A proline in a short helix, beside the edge of a β-strand, marks this site on ketohydroxyglutarate aldolase from Actinophytocola sp. The binder is a 122-residue nanobody. Every structure and effect on binding here is computed, not measured.

Target sequence: MVGQDWSRLPDQSRRSGVEHVLVSVADEALAEMSAVVDALRRAGLAVTEVLPSVGVVTGTVDSDTMPSLSAVPGVLAVEPDRGIQLPPPDSPVQ

Starting nanobody: QVQLVESGGGLVQAGGSLRLSCAASGRTDSIESMGWFRQAPGKERDIVAAIDWSGGHTYYADSVKGRFTISRDNAKNTVYLQMNSLKPEDTAVYYCNAVLYDPRTGRYTASWGQGTQVTVSS

Structure prediction before any mutation:
Amino acid sequence: MVGQDWSRLPDQSRRSGVEHVLVSVADEALAEMSAVVDALRRAGLAVTEVLPSVGVVTGTVDSDTMPSLSAVPGVLAVEPDRGIQLPPPDSPVQ
Amino acid sequence: QVQLVESGGGLVQAGGSLRLSCAASGRTDSIESMGWFRQAPGKERDIVAAIDWSGGHTYYADSVKGRFTISRDNAKNTVYLQMNSLKPEDTAVYYCNAVLYDPRTGRYTASWGQGTQVTVSS
């Protein structure tokens, strides 16, 4: 997001706060889908899948960064990816 | 739904000051943060400053640190950007932004103002 030189004290707990997210792209931005995806990557989204016909990008992001993805131009909404199992590794199927 | 109304833009000489205001109305209980972005012609929209609504933590882009101050008035649902020591490179359309959170779904959305022009002449 904002890589500043005084981020010299990164919060080590940030690694444990990875969120699986679904990003909805606004209809008027679908023609610029690749630019929206590039901006999402620069904002910290590790893209898993791009579904351009339905205007969806899925991936992972640090939990502290998740809200700021919604301010990427062309983004309609950011929400938890409901297809992701909630518990950590070895979780039972729900 | 949150609607944002910006004011305070205009033409100013280099070294001068302007104060931008952005008033939020509607479902303002959903606001998590507010901030300012700017876009110069031919450039991408970039963050300028942001403030968390409950905690008051602020962020500033390096290019404006020490010159711009973001503040809020929660009672009026309004955010301000005090811009001092303005430079020609600050010329841009300034957009107010609100990040909204729905705790029932975990969904984040954004609302944007219409933009206000700031022009700094040399």

Numbering runs sequentially along each chain and follows no antibody scheme. The target's proline is Pro67, its helix includes Met66, Ser70 and Ala71, and the strand spans Leu76 to Pro80. The nanobody's CDR3 lies against both. From the framework, Glu44 forms a salt bridge with target Arg42, Phe37 and Trp112 meet target Ala71, and Arg45 meets target Pro73.

## Trial 1: G106D+R107F+T109V

In CDR3, Gly106 grazes target Met66 and Val78 to Pro80, Arg107 lies across target Ala77 and Glu79, and Thr109 rests on that same alanine. With these edits, the complex is predicted to form far less readily. No reliable pose emerges. An aspartate near target Glu79, with the arginine's positive charge gone, may be repelled, but no edit is isolated.

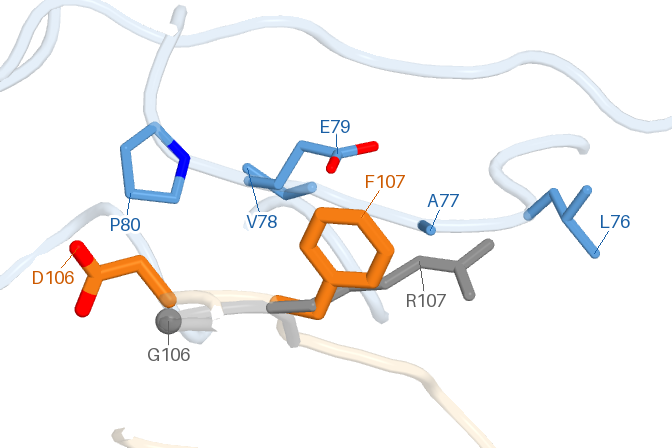
R107F+G106D overlaid on the earlier pose beside target Leu76 to Pro80, with old side chains gray, new ones orange and target residues blue. In every panel, a dashed line is a polar contact in that particular model; the text goes by what most predictions agree on, which may be fewer bonds.

## Trial 2: V99I

Binder Val99 sits against target Pro67. V99I probably leaves the nanobody binding more tightly, by prediction, and is carried forward. Ile99 keeps the proline contact, while framework Phe37 and Arg45 leave target Ala71 and Pro73. The extra carbon may fit the nonpolar ring more closely.

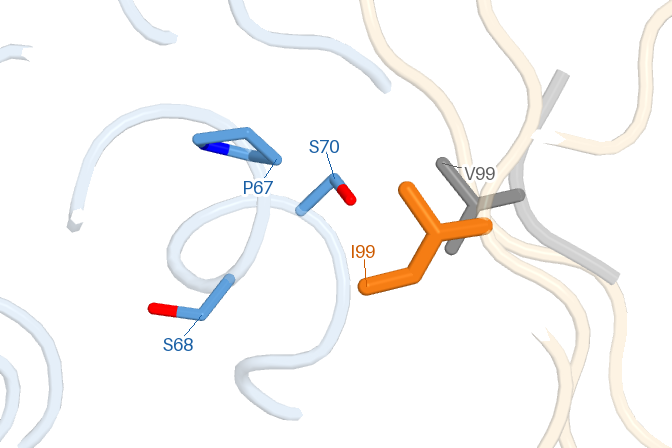
V99I beside target Pro67, Ser68 and Ser70.

## Trial 3: E32W+H57T+A110S

Glu32 in CDR1 and His57 in CDR2 have no lasting target contact, and binder Ala110 only brushes target Ser70 and Ala71. The modelled variant looks like a better binder than the best design so far, and all three edits are kept.

In a shifted pose, binder Trp32 covers target Pro67, and Ser110 hydrogen-bonds to the backbone and side chain of target Ser70. Binder Thr57 finds no partner, and Ile47 and Tyr59 lose contact with target Trp6. An aromatic face on proline and a small hydroxyl beside serine are both plausible gains, though their shares cannot be separated.

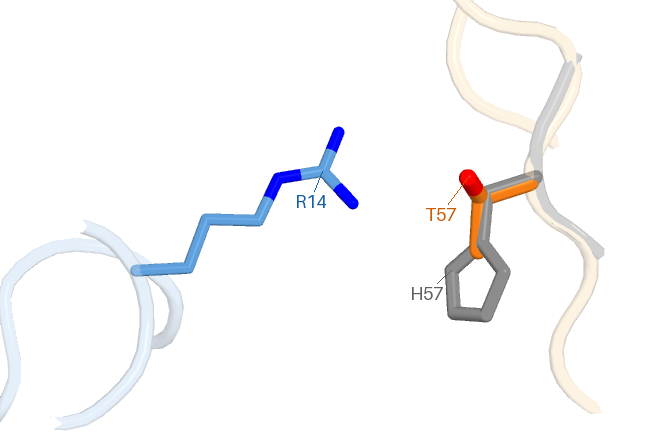
H57T near target Arg14, with the old binder overlaid on the new pose.

## Trial 4: S110Q

Binder Ser110 is hydrogen-bonded to target Ser70. With S110Q, the binder is predicted to underperform the best design so far by a wide margin. Gln110 bonds to the target backbone at Ser70, Val72 and Val75, but the pose moves. Despite new framework contacts, binder Ile99 leaves target Pro67 and Trp112 leaves target Ala71. The longer side chain seems to gain its bonds at the expense of packing on the helix.

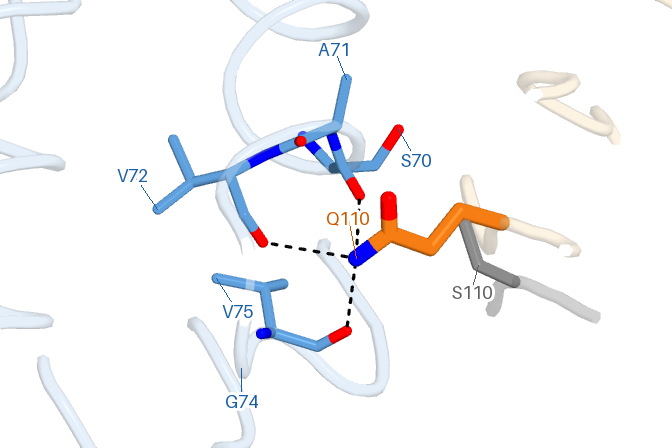
S110Q among target Ser70, Ala71, Val72 and Val75.

## Trial 5: N97F

Binder Asn97 just reaches target Ala71. The N97F variant is a weaker predicted binder than the best design so far. Phe97 settles against the alanine, but the pose shifts and binder Ser110 loses its bond to the side chain of target Ser70. The bulky ring may cost more nearby than its own contact repays.

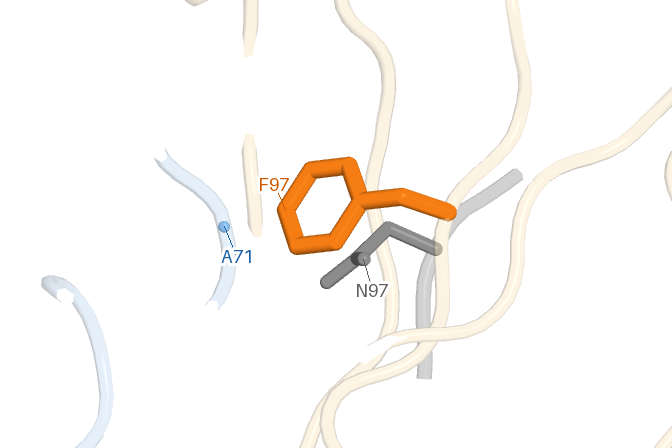
N97F next to target Ala71.

## Trial 6: G106N+R107P+Y108F

Binder Gly106 and Arg107 lie along the target strand, while Tyr108 covers target Met66 and Pro67 and pairs backbone to backbone with target Val78. The variant is expected to show far weaker binding than the best design so far. It cannot be placed with confidence. A proline at 107 could distort the backbone needed for strand pairing, although the other edits may contribute.

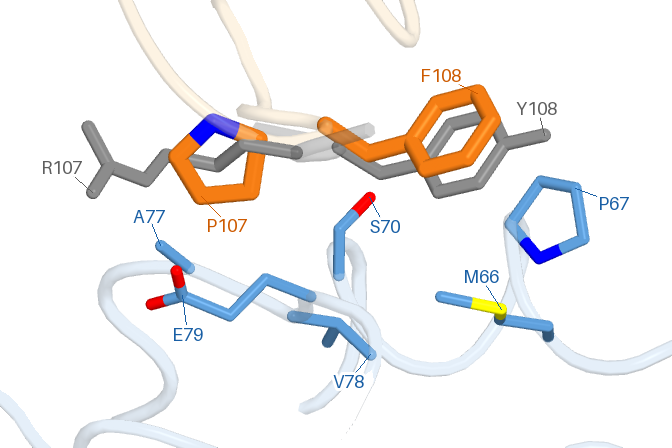
Y108F+R107P overlaid on the earlier pose near target Met66, Pro67 and Ala77 to Glu79.

## Trial 7: R107K+T109Y

Binder Arg107 contacts target Ala77 and Glu79, and Thr109 shares the alanine. Upon R107K+T109Y, the modelled complex forms less readily. Both new residues keep those contacts in a shifted pose, and Lys107 even adds a salt bridge to target Glu79. The contacts do not explain the decline.

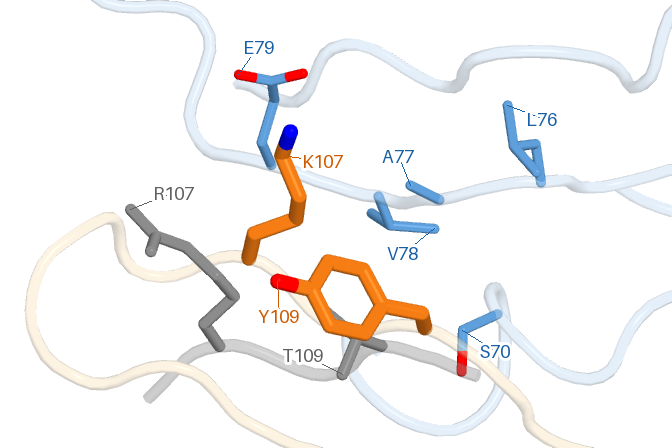
R107K+T109Y beside target Ser70 and Leu76 to Glu79.

## Trial 8: Y108N

This edit removes the binder ring that lies on target Met66 and Pro67. Y108N probably leaves the nanobody binding far less tightly, as computed. No dependable pose remains. Asparagine could in principle make the same backbone bond to target Val78, so the likely loss is the ring's broad nonpolar surface.

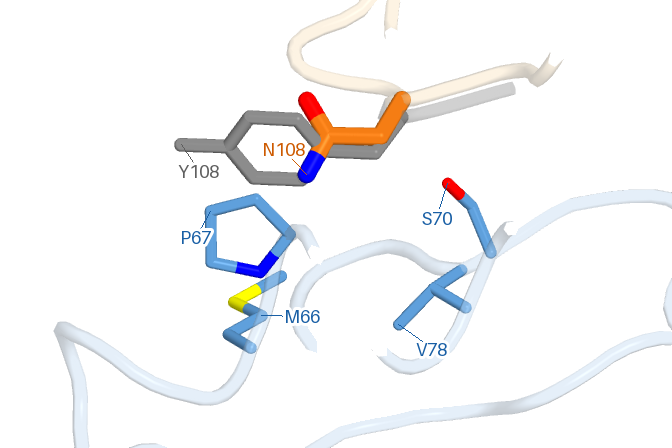
Y108N overlaid on the earlier pose with target Met66, Pro67, Ser70 and Val78.

## Trial 9: D52Y+R107M+Y108A

Asp52 in CDR2 has no regular partner, whereas binder Arg107 and Tyr108 span the target's strand and helix. In prediction, this variant looks like a much worse binder than the best design so far. The pose moves and Tyr52 reaches target Gln12, but Met107 gives up target Ala77 and Ala108 gives up target Met66. The backbone bond to target Val78 survives, suggesting that strand pairing alone is not enough.

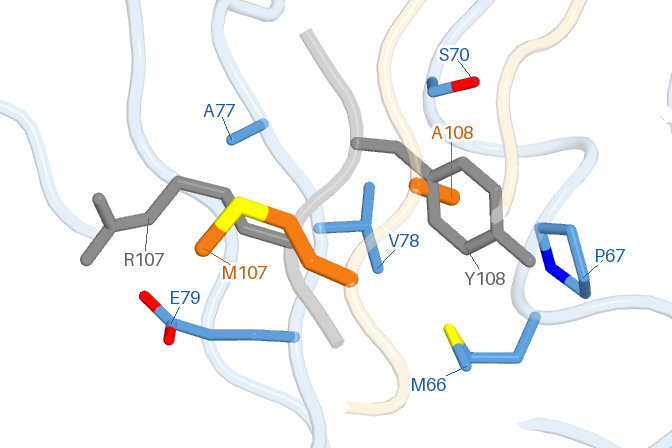
Y108A+R107M facing target Met66, Pro67 and Ala77 to Glu79.

## Trial 10: R107Y

Binder Arg107 stretches over target Ala77 and Glu79. With R107Y alone, predicted binding falls far below that of the best design so far. Tyr107 touches and hydrogen-bonds to target Glu79 but loses Ala77. The pose shifts, adding a backbone hydrogen bond between binder Thr109 and target Ser70. A long, flexible, positive side chain probably suits this acidic stretch better than a rigid ring.

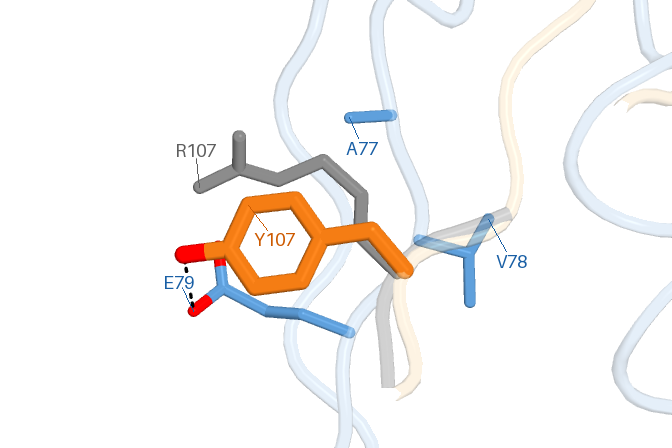
R107Y beside target Ala77, Val78 and Glu79.

## Trial 11: I99P+S110L

Binder Ile99 rests on target Pro67, and Ser110 bonds to target Ser70. The variant is computed to be a far weaker binder than the best design so far. Its placement is uncertain. Leucine lacks the serine's hydroxyl and proline may bend the base of CDR3, so either edit could be responsible.

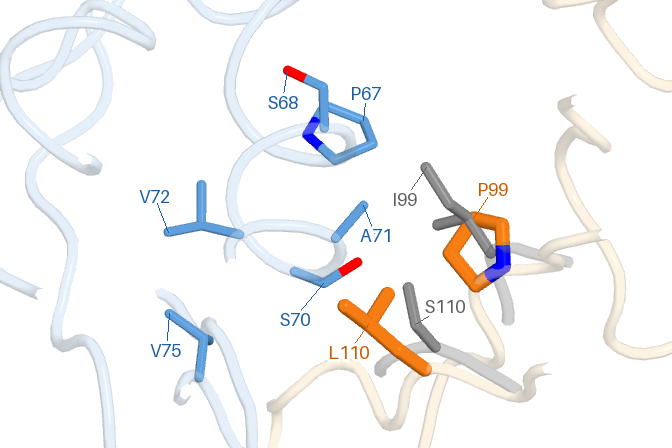
S110L+I99P overlaid on the earlier pose near target Pro67, Ser70 and Ala71.

## Trial 12: S33Q+N97H

Ser33 in CDR1 makes no consistent contact, and binder Asn97 skims target Ala71. The variant is expected to show stronger binding than the best design so far, and both edits are carried forward.

His97 now rests on target Ala71. In the adjusted pose, binder Ser110 sits against target Ser70 and gains a bond to the backbone of target Ala71. Histidine, smaller and more polar than the phenylalanine tried here, may fill the gap without disturbing Ser110. Binder Gln33 has no steady partner but could help indirectly.

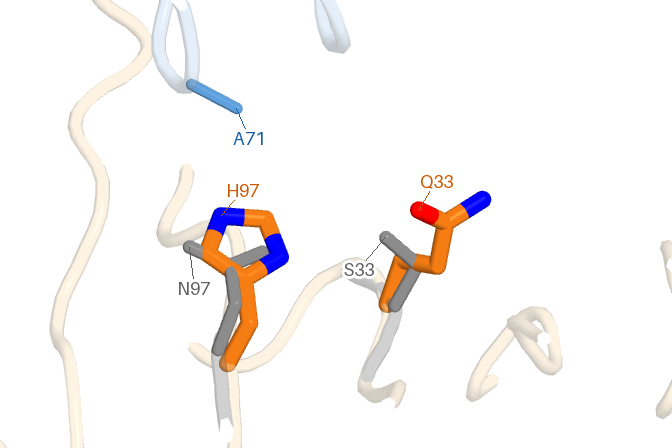
N97H+S33Q with target Ala71.

## Trial 13: Y59F+Y108H+T109S

Binder Tyr59 now has no stable contact, Tyr108 covers target Met66 and Pro67, and Thr109 meets target Ala77. After these edits, the complex is predicted to form much less readily. The pose changes, with Phe59 reaching target Leu9 and Ser109 staying on the alanine. His108 retains target Pro67 and the Val78 backbone bond but, like alanine before it, loses Met66. That loss is a likely contributor.

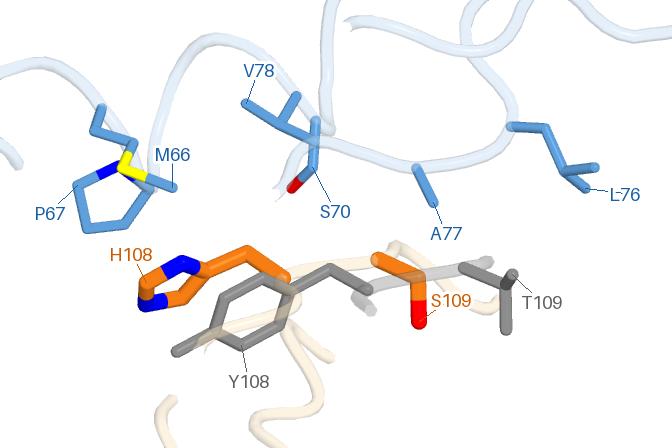
Y108H+T109S near target Met66, Pro67, Ala77 and Val78.

## Trial 14: Y108H+T109P

Binder Tyr108 bridges the target's helix and strand, next to Thr109 on target Ala77. The pair of edits probably leaves the modelled nanobody binding far less tightly. No trustworthy pose is found. Proline may compound the smaller ring at 108 by constraining the backbone beside the bond to target Val78.

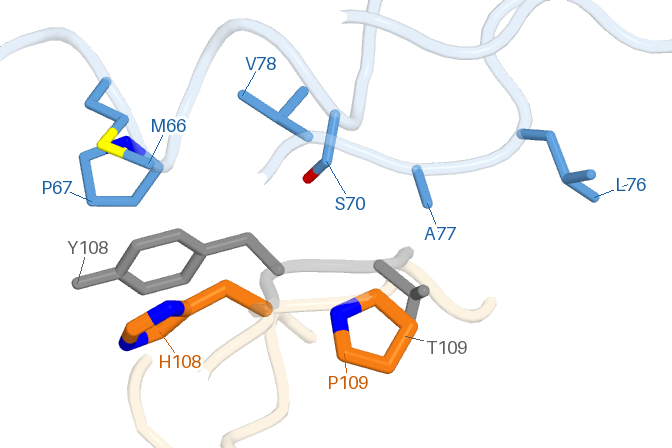
Y108H+T109P overlaid on the earlier pose by target Met66, Pro67, Ala77 and Val78.

## Trial 15: G106A

Binder Gly106 lightly touches target Met66 and Val78 to Pro80. As modelled, G106A looks neither appreciably better nor worse than the best design so far, and glycine stays. The new methyl meets target Pro80, while binder Arg107 trades its contact with target Ala77 for a salt bridge to Glu79. These changes may roughly cancel.

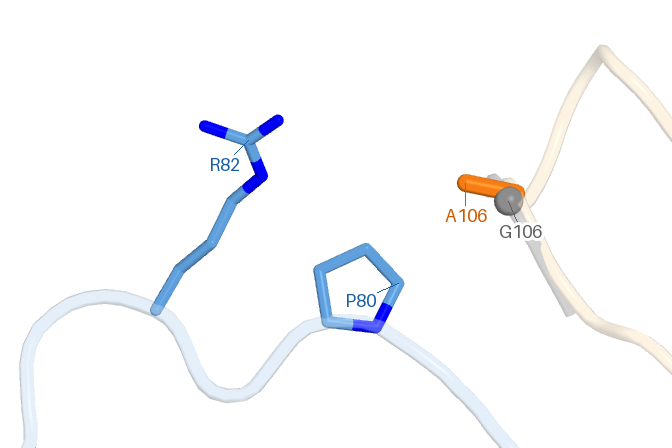
G106A beside target Pro80 and Arg82.

## Trial 16: Y59F+H97I+G106S

Binder Tyr59 lacks a steady partner, His97 lies on target Ala71, and Gly106 grazes the strand. The edited binder is predicted to greatly underperform the best design so far. Phe59, Ile97 and Ser106 touch target Trp6, Ala71 and Pro80 respectively, and binder Arg107 forms a salt bridge with target Glu79. However, the pose shifts, and binder Ser110 loses its packing and side-chain bond with target Ser70, along with its bond to Ala71. That loosening probably outweighs the gains, whichever edit causes it.

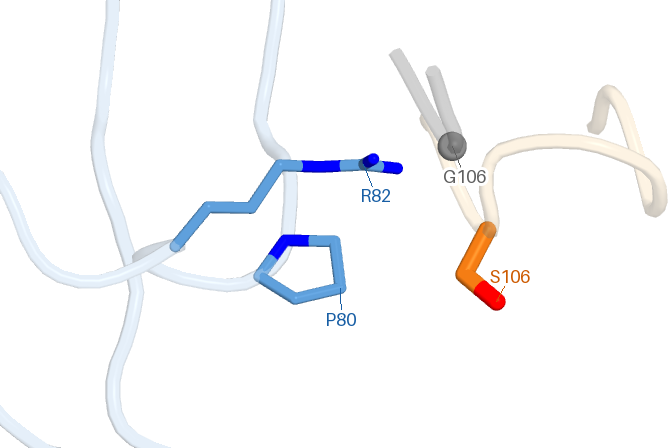
G106S beside target Pro80 and Arg82.

## Trial 17: W32Y+S110N

Binder Trp32 covers target Pro67, and Ser110 bonds to target Ser70 and Ala71. The variant is a much weaker predicted binder than the best design so far. Tyr32 keeps the proline and adds target Leu9, and binder Arg107 gains a salt bridge to target Glu79. Asn110 still touches target Ser70 but bonds instead to the backbone of Val75, and binder Trp112 leaves target Ala71 as the pose moves. The resemblance to S110Q suggests that an amide is too large here, though W32Y may also matter.

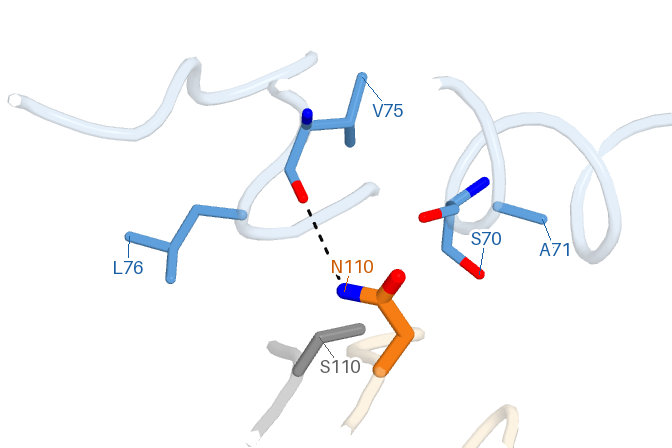
S110N among target Ser70, Ala71, Val75 and Leu76.

## The resulting design

The best design overall comes from trial 12 and carries E32W+S33Q+H57T+N97H+V99I+A110S. It is predicted to bind far better than the starting nanobody, with a confidently modelled interface.

Final sequence: QVQLVESGGGLVQAGGSLRLSCAASGRTDSIWQMGWFRQAPGKERDIVAAIDWSGGTTYYADSVKGRFTISRDNAKNTVYLQMNSLKPEDTAVYYCHAILYDPRTGRYTSSWGQGTQVTVSS

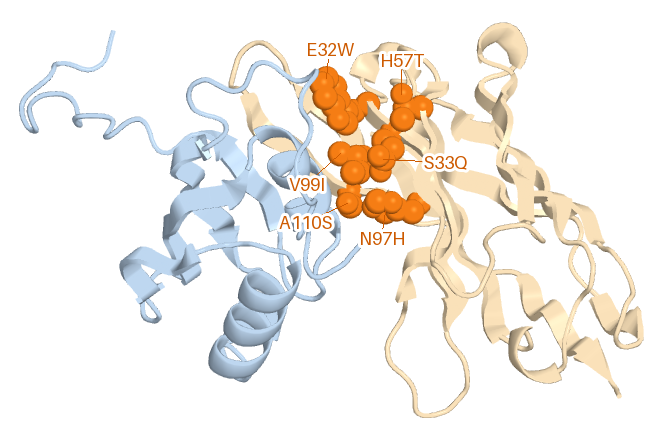
The whole final complex, with the target pale blue, the binder pale orange and side chains that differ from the start as orange spheres.

## What this target wants

Along the target strand, the predictions favor a binder with Tyr108, whose backbone pairs with target Val78 while its ring reaches Met66 and Pro67. It is best flanked by a long, positive Arg107 and a compact Thr109, with glycine or alanine at 106.

On the helix, they favor nonpolar bulk around target Pro67, supplied by binder Ile99 and probably Trp32. Target Ser70 and Ala71 suit a small hydroxyl at binder position 110, with His97 and Trp112 alongside. Framework Glu44 retains its salt bridge to target Arg42, though no trial tests it.

The predictions disfavor smaller residues at binder position 108, larger ones at 110, aromatics at 107 and phenylalanine at 97. Prolines introduced into CDR3 also fare badly, albeit always with other edits. An added hydrogen bond or salt bridge brings no predicted benefit in these trials when the binder's existing hold on the helix loosens with it.